Q: The target is a 3'-5' exonuclease from Paraclostridium, possibly just one domain of it.

Target sequence: MKSILNDVVYLNIVTSGLNSNTSEIIEIAAIKVINNEVFKFNTLIRPYEEVPVSVFGTCKNLKQNDLDKAPTIYQIRNKFIDFIKDYPIICHDLKSKKCFLDKYILKIKD

Starting nanobody, numbered sequentially like the target: DVQLQESGGGLVQAGGSLRLSCAASGSTLSNYAVGWWRQAPGKEREFVARIFLSGSTRLADSVKGRFTISIDSAENTLALQMNRLKPEDTAVYYCFAERIDTYWGQGTQVTVSS

Computed backbone of the complex, before any changes:
Amino acid sequence: MKSILNDVVYLNIVTSGLNSNTSEIIEIAAIKVINNEVFKFNTLIRPYEEVPVSVFGTCKNLKQNDLDKAPTIYQIRNKFIDFIKDYPIICHDLKSKKCFLDKYILKIKD
Amino acid sequence: DVQLQESGGGLVQAGGSLRLSCAASGSTLSNYAVGWWRQAPGKEREFVARIFLSGSTRLADSVKGRFTISIDSAENTLALQMNRLKPEDTAVYYCFAERIDTYWGQGTQVTVSS
Repeated sequence: MKSILNDVVYLNIVTSGLNSNTSEIIEIAAIKVINNEVFKFNTLIRPYEEVPVSVFGTCKNLKQNDLDKAPTIYQIRNKFIDFIKDYPIICHDLKSKKCFLDKYILKIKD
Repeated sequence: DVQLQESGGGLVQAGGSLRLSCAASGSTLSNYAVGWWRQAPGKEREFVARIFLSGSTRLADSVKGRFTISIDSAENTLALQMNRLKPEDTAVYYCFAERIDTYWGQGTQVTVSS
């Protein structure tokens, strides 16, 4: 049984591809657990480059029209930074995602 | 900063065509993701078309095959060629340019009569 850590942020991102130099973050999903209370930060992100059609095939319920309506990474980054503050970040496969996060948001360790 | 000024709107009969222009000043449009949104009376704004930073284009399903979006780099203008217009295309059309911030034009009215 896996216990939920307090005073941490559980983070997942969806990207338009694997290479951070040619791909973009298109979704952020974060959960902050403070004193056993759960807070969520979920948003799609409007990309500056075309997203390959194959991405929509692997992310069911994600549609191009949803991305068109979403804020840009720059429009949401201050809200995301305020959400995560100085809390430790827990992220599956952080190595592959760190390059994306560092590029736009902040340097992340762990 | 970039300033955007739309032109080319007007009244047209169904089946007709219009070409909207969006003149940019203060910066070069090719440095932005650019496009068009529209807002019909009593409705929320709706995506129409965009050009990504790479130069590839995307059009909303409702206008595919009828509208074309392009940049004239020499004139620093964004254009929307609208063909086979329908009454449903009646709206105020806004151009936008975005990178860190999003800049909008003032809008131009397109009215399509039956």

A: Every structure and binding outcome here is a prediction from a modeled interface, not a measurement.

Q: Does S54K, in CDR2, make the binder less effective at binding the target?

A: No, it is predicted to be more effective. Ser54 hydrogen-bonds to the target's Glu49 through both backbone and side chain. Lys54 keeps the backbone bond and lays its longer side chain against Glu49. A positive charge probably suits this acidic loop, though no salt bridge appears. The edit is carried forward.

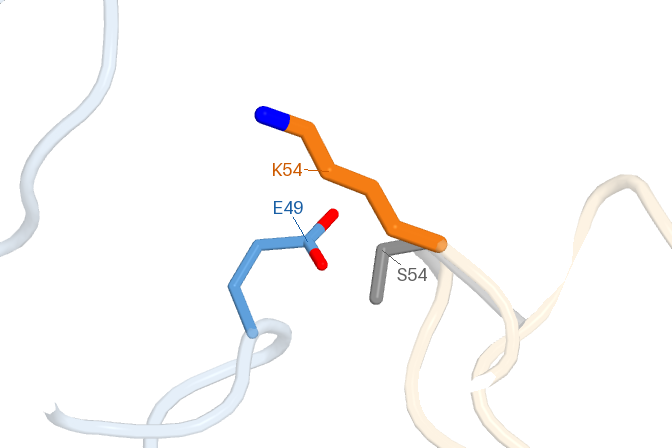
S54K beside the target's Glu49, with the old side chain gray, the new one orange and target residues blue. Dashes in these pictures mark polar contacts in a single prediction; some don't hold up in repeat predictions, and the text doesn't count them.

Q: Is I100P, in CDR3, harmful or helpful?

A: Harmful, the prediction suggests. Ile100 rests against the target's Tyr74, and the proline variant cannot be placed reliably. Proline may offer the ring less surface or constrain the loop awkwardly. Ile100 stays.

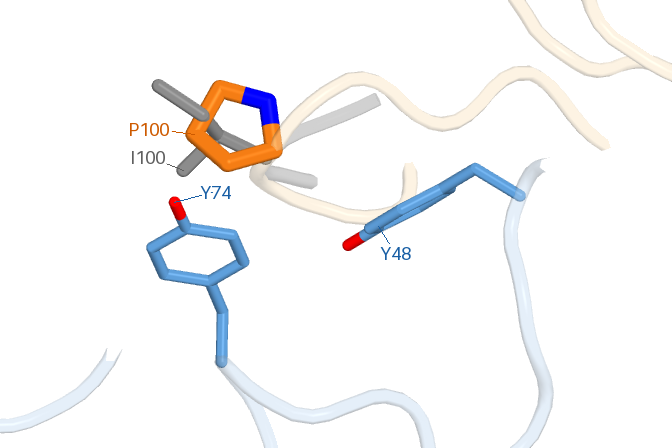
I100P with the target's Tyr48 and Tyr74.

Q: Is R58Q, in CDR2, worth making?

A: Probably not; binding is predicted to fall sharply. Arg58 lies against a target helix, touching Gln64, hydrogen-bonding to Asn65 and forming a salt bridge with Asp68. The variant's position is uncertain, but glutamine is shorter and neutral and could not keep that salt bridge. Arg58 stays.

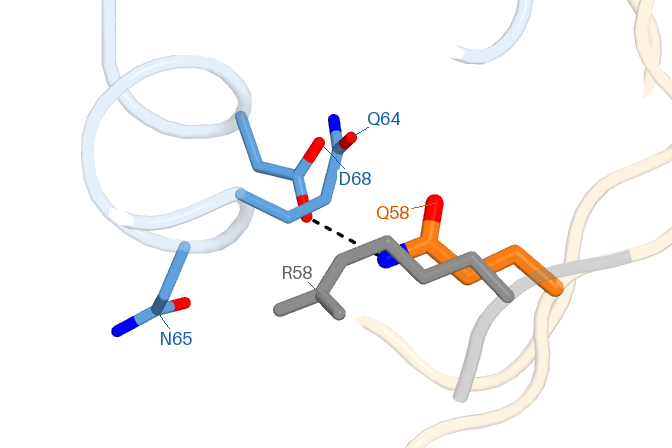
R58Q with the target's Gln64, Asn65 and Asp68.

Q: Do L53R in CDR2 and E98D in CDR3 together weaken or strengthen binding?

A: They weaken it, in the prediction. Leu53 makes a backbone-to-backbone hydrogen bond with the target's Tyr48 and leans on Tyr48 and Glu49. Glu98 forms a salt bridge with the target's Arg46 and also touches Tyr48. Arginine may fit poorly, or aspartate may be too short, but with no dependable model the two cannot be separated. Neither is kept.

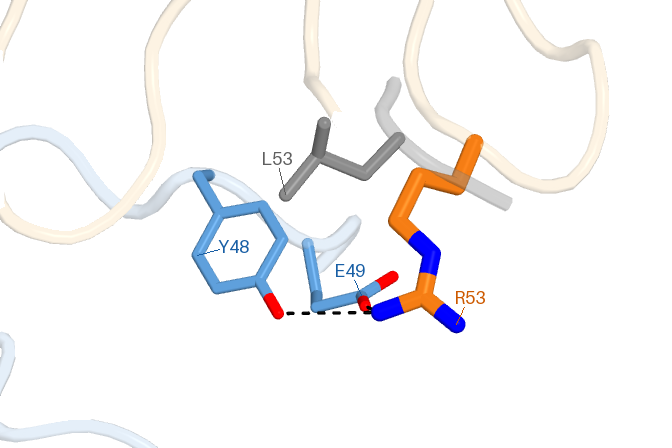
L53R with the target's Tyr48 and Glu49.

Q: Is R50Q, in CDR2, a gain-of-affinity substitution?

A: No, it reduces predicted affinity. The binder's Arg50 touches the target's Arg46, so removing one of two neighboring positive charges might seem attractive. Yet the glutamine variant settles into no clear position, and the contacts do not explain the loss. The edit is dropped.

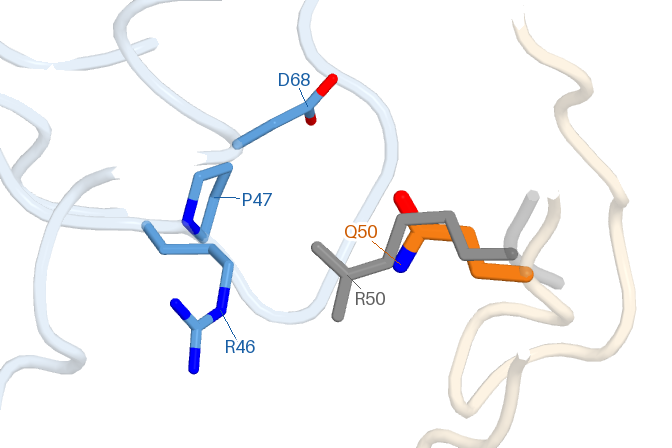
R50Q with the target's Arg46, Pro47 and Asp68.

Q: Is the variant with S56V in CDR2 and T102P in CDR3 a poorer binder than the best design so far?

A: Yes, it is predicted to be poorer. Ser56 hydrogen-bonds to the target's Glu50, while Thr102 only grazes Arg46 and Gln75. Valine lacks the hydroxyl and proline restricts the backbone, so either could be responsible, and the new arrangement is unresolved. Both are discarded.

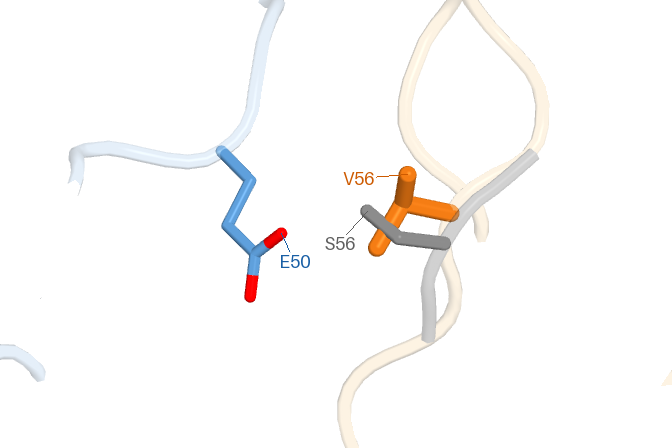
S56V with the target's Glu50.

Q: Do R58E and E98L make the binder less effective?

A: Yes, far less effective, by prediction. No trustworthy placement emerges, but the pair removes the binder's side of two salt bridges, Arg58 to the target's Asp68 and Glu98 to its Arg46. Glu58 might also repel Asp68. Neither edit is kept.

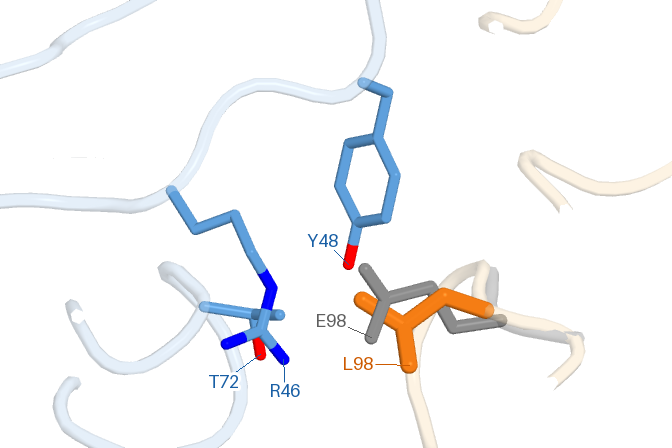
E98L with the target's Arg46, Tyr48 and Thr72, the variant overlaid on the earlier design's pose.

Q: Are R50E and F52N in CDR2, with R99Y in CDR3, harmful or helpful?

A: Very harmful together, it appears from the prediction. Beforehand, Arg50 sits by the target's Arg46, Phe52 covers Glu49 and Glu50, and Arg99 makes a backbone hydrogen bond to Tyr48. Losing the broad phenylalanine ring is one possible cause, but the variant's contacts are unknown and no edit is isolated. The set is rejected.

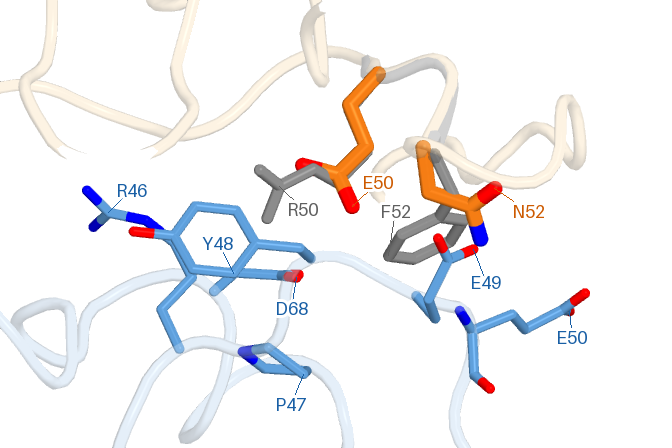
F52N and R50E with the target's Arg46 to Glu50 and Asp68, the variant overlaid on the earlier design's pose.

Q: What about R58W alone? Is it worth it?

A: Probably not; a large drop in binding is predicted. Tryptophan offers plenty of surface but no charge to replace Arg58's pairing with the target's Asp68, and the model finds no convincing fit. As with glutamine, the inference is that this helix wants arginine's charge and reach. Arg58 remains.

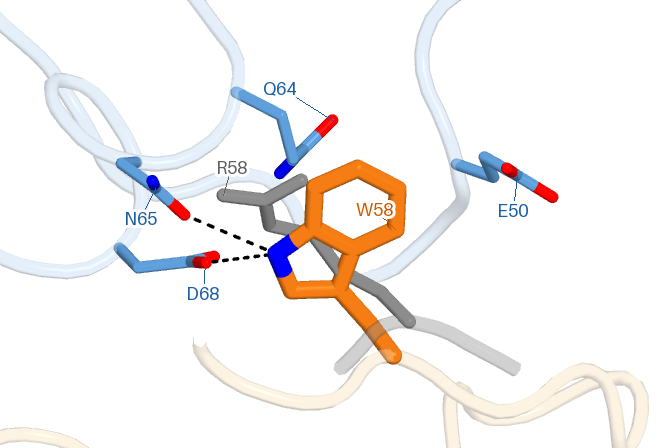
R58W with the target's Glu50, Gln64, Asn65 and Asp68.

Q: Does E98L by itself weaken or strengthen binding?

A: It greatly weakens predicted binding, even with Arg58 intact. Glu98 is this design's only salt-bridge partner for the target's Arg46. The variant's geometry is uncertain, but leucine plausibly leaves Arg46 without a countercharge while the binder's Arg50 is still nearby. The edit is not kept.

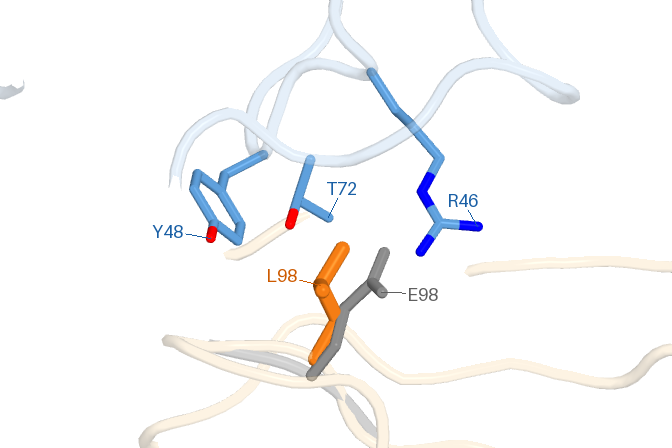
E98L with the target's Arg46, Tyr48 and Thr72.

Q: Is L53I a gain-of-affinity substitution?

A: No, computed affinity falls. Isoleucine is as hydrophobic as leucine but branches closer to the backbone, which could disturb the packing and backbone bond with the target's Tyr48. That remains a guess, since the variant cannot be positioned with confidence. Leu53 stays.

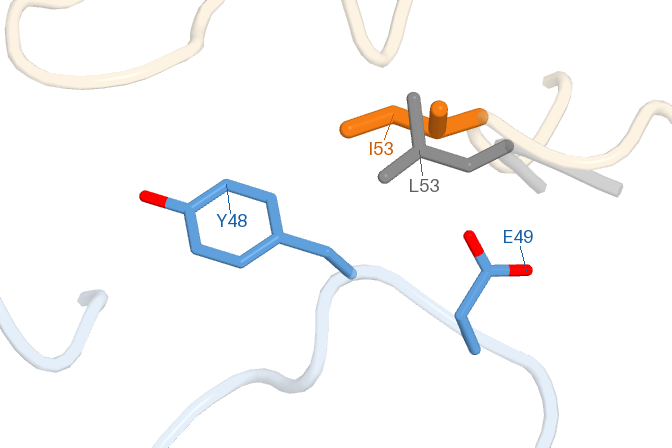
L53I with the target's Tyr48 and Glu49.

Q: Is the A33V variant, edited in CDR1, a poorer binder than the best design so far?

A: No, it is predicted to be a better one. Ala33 hardly reaches the target's Tyr48, whereas Val33 packs against it, probably filling a small gap. Elsewhere, the binder's Arg50 gains a salt bridge with Asp68, Ser56 settles against the target's Glu50, and Glu98 meets Thr72. A33V joins S54K in the best design so far.

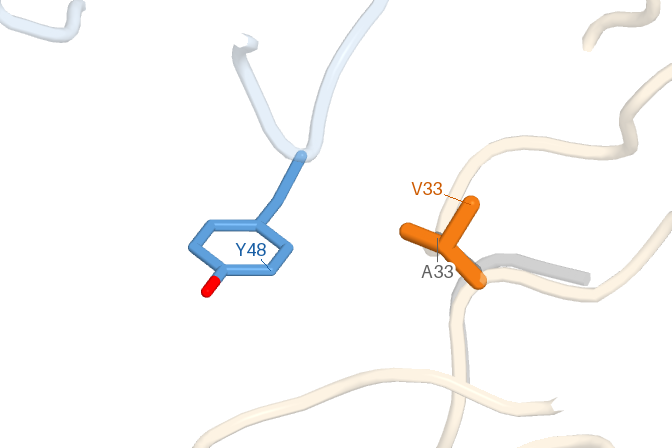
A33V with the target's Tyr48.

Q: Do R50E, E98I and R99Y together make the binder less effective?

A: No, it is predicted to be more effective. The binder's new Glu50 forms a salt bridge with the target's Arg46, at the price of sitting near Asp68, Arg50's former partner. Ile98 packs against Arg46 where Glu98 paired with its charge. Tyr99 keeps the backbone bond to Tyr48, adds one to Thr72, and lies against Tyr48 and Tyr74.

Elsewhere, the binder's Trp37 meets Asp68, and Ile100 and Thr102 hydrogen-bond to Gln75. Ser56 loses its hold on the target's Glu50, and Arg58 loses its bond to Asn65.

Position 50 seems to take over the acid's job, which could explain why a hydrophobic residue at 98 is now tolerated. R50E and R99Y fared badly alongside F52N, but that variant also lacked Val33 and Ile98, so no single edit earns the credit or blame. All three are carried forward.

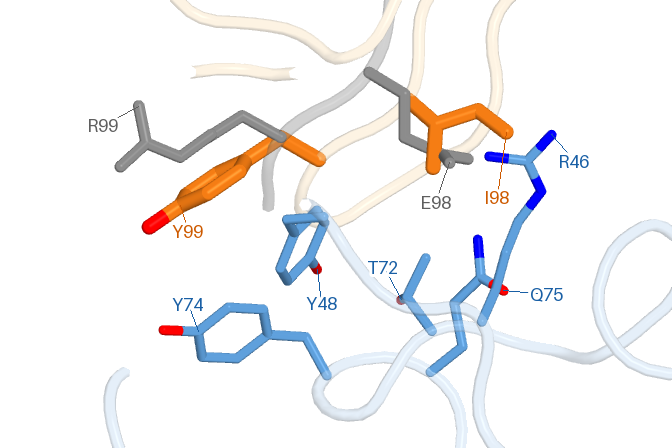
E98I and R99Y with the target's Arg46, Tyr48, Thr72, Tyr74 and Gln75.

Q: Are R58K and Y99W harmful or helpful?

A: Very harmful, going by the prediction. Lysine keeps the charge but lacks the flat, branched tip with which Arg58 can engage the target's Asp68. Tryptophan may be too bulky where Tyr99 meets Tyr48 and Tyr74. Without a reliable structure either could be the cause, and both are dropped.

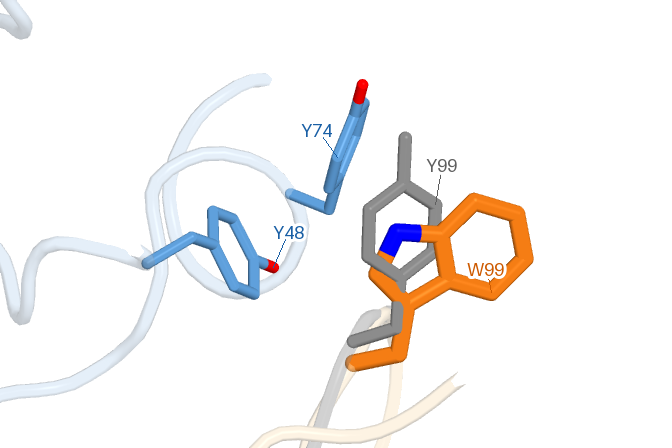
Y99W with the target's Tyr48 and Tyr74.

Q: Is it worth combining L53H and R58L with D101I in CDR3?

A: Probably not; binding is predicted to fall steeply. Leu53 rests on the target's Tyr48, Arg58 pairs with Asp68, and Asp101 only brushes Gln75. The new contacts are undetermined. Losing Arg58's salt bridge would fit the earlier variants, though the other edits may contribute. None is kept.

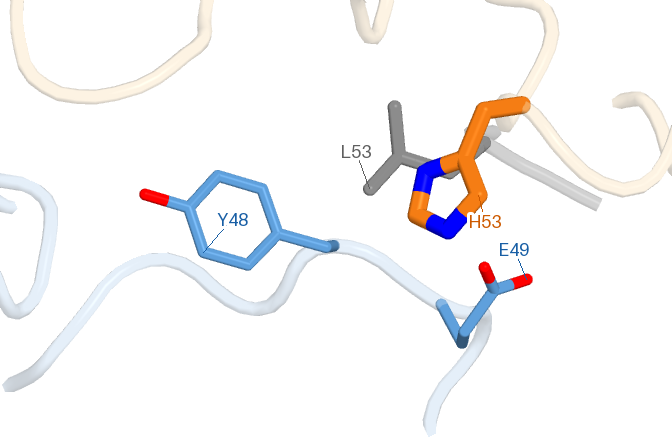
L53H with the target's Tyr48 and Glu49, the variant overlaid on the earlier design's pose.

Q: Do E50R, L53R and T102S weaken or strengthen binding?

A: They weaken it greatly in the model, which yields no firm placement. With isoleucine at 98, restoring Arg50 leaves the target's Arg46 facing a positive charge and no acidic partner. That is a plausible cause, but Leu53's packing on Tyr48 and Thr102's bond to Gln75 may also suffer. The set is discarded.

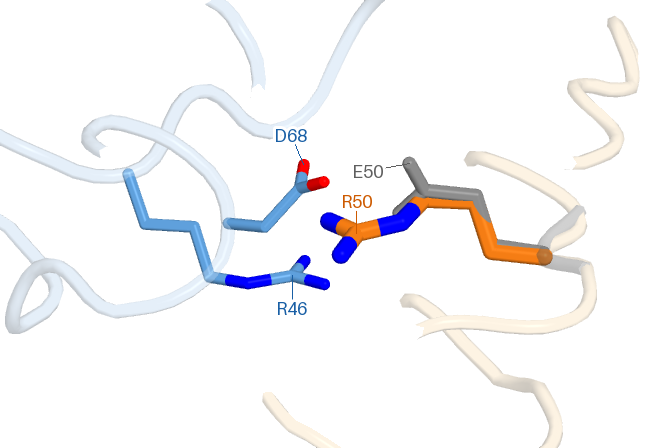
E50R with the target's Arg46 and Asp68, the variant overlaid on the earlier design's pose.

Q: Are S56K and F96Q, the latter in CDR3, gain-of-affinity substitutions?

A: Together, yes; predicted affinity improves. Ser56 by now only skims the target's Glu49 and Glu50, while Lys56 reaches Glu50, packing against it and forming a salt bridge. Phe96 leans on the target's Arg46, and Gln96 hydrogen-bonds to it instead. Ile98 also gains contact with Thr72. Both edits give a charged target residue a polar partner, though their shares are unknown. Both are kept.

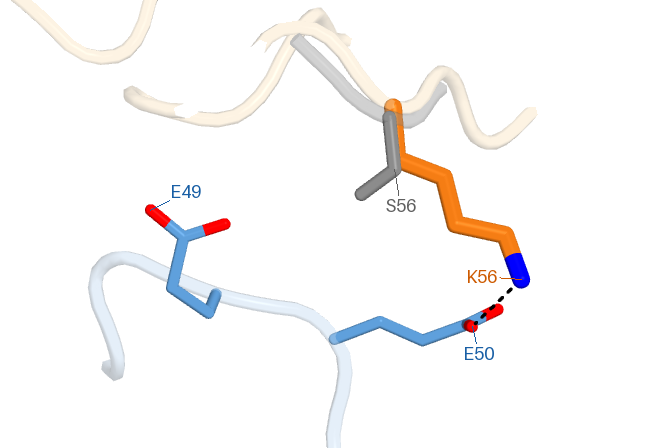
S56K with the target's Glu49 and Glu50.

Q: Which design is best overall?

A: This last one, carrying A33V, R50E, S54K, S56K, F96Q, E98I and R99Y. It is predicted to bind far better than the start, with moderate confidence in the modeled interface.

Final sequence: DVQLQESGGGLVQAGGSLRLSCAASGSTLSNYVVGWWRQAPGKEREFVAEIFLKGKTRLADSVKGRFTISIDSAENTLALQMNRLKPEDTAVYYCQAIYIDTYWGQGTQVTVSS

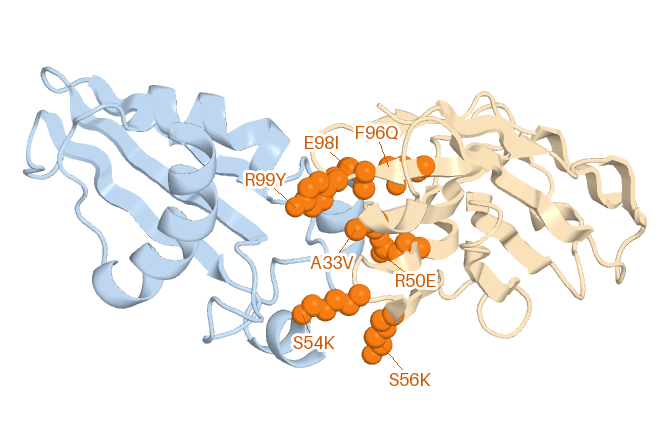
The final complex, with the target pale blue, the binder pale orange and side chains that differ from the start as orange spheres.

Q: What does this target want from a binder?

A: The predictions favor matched charges around a snug hydrophobic center. The target's Arg46 wants an acidic partner, here the binder's Glu50, supported by Gln96 and Ile98. Its acidic Glu49 and Glu50 suit lysines at 54 and 56, with the Phe52 ring alongside. Its Asp68 favors Arg58, flanked by the framework's Trp37 and Phe47, while the framework's Glu44 pairs with the target's Lys69.

The target's Tyr48 and Tyr74 suit aliphatic and aromatic side chains, supplied by Val33, Phe52, Leu53, Tyr99 and Ile100. Backbone hydrogen bonds from 53, 54, 99 and 100 hold the loops against the target.

The predictions argue against replacing Arg58 or Leu53, putting proline at 100, and removing the acid at 98 without supplying Arg46 another. Edits around Arg46 are best judged together, since their value appears to depend on their neighbors.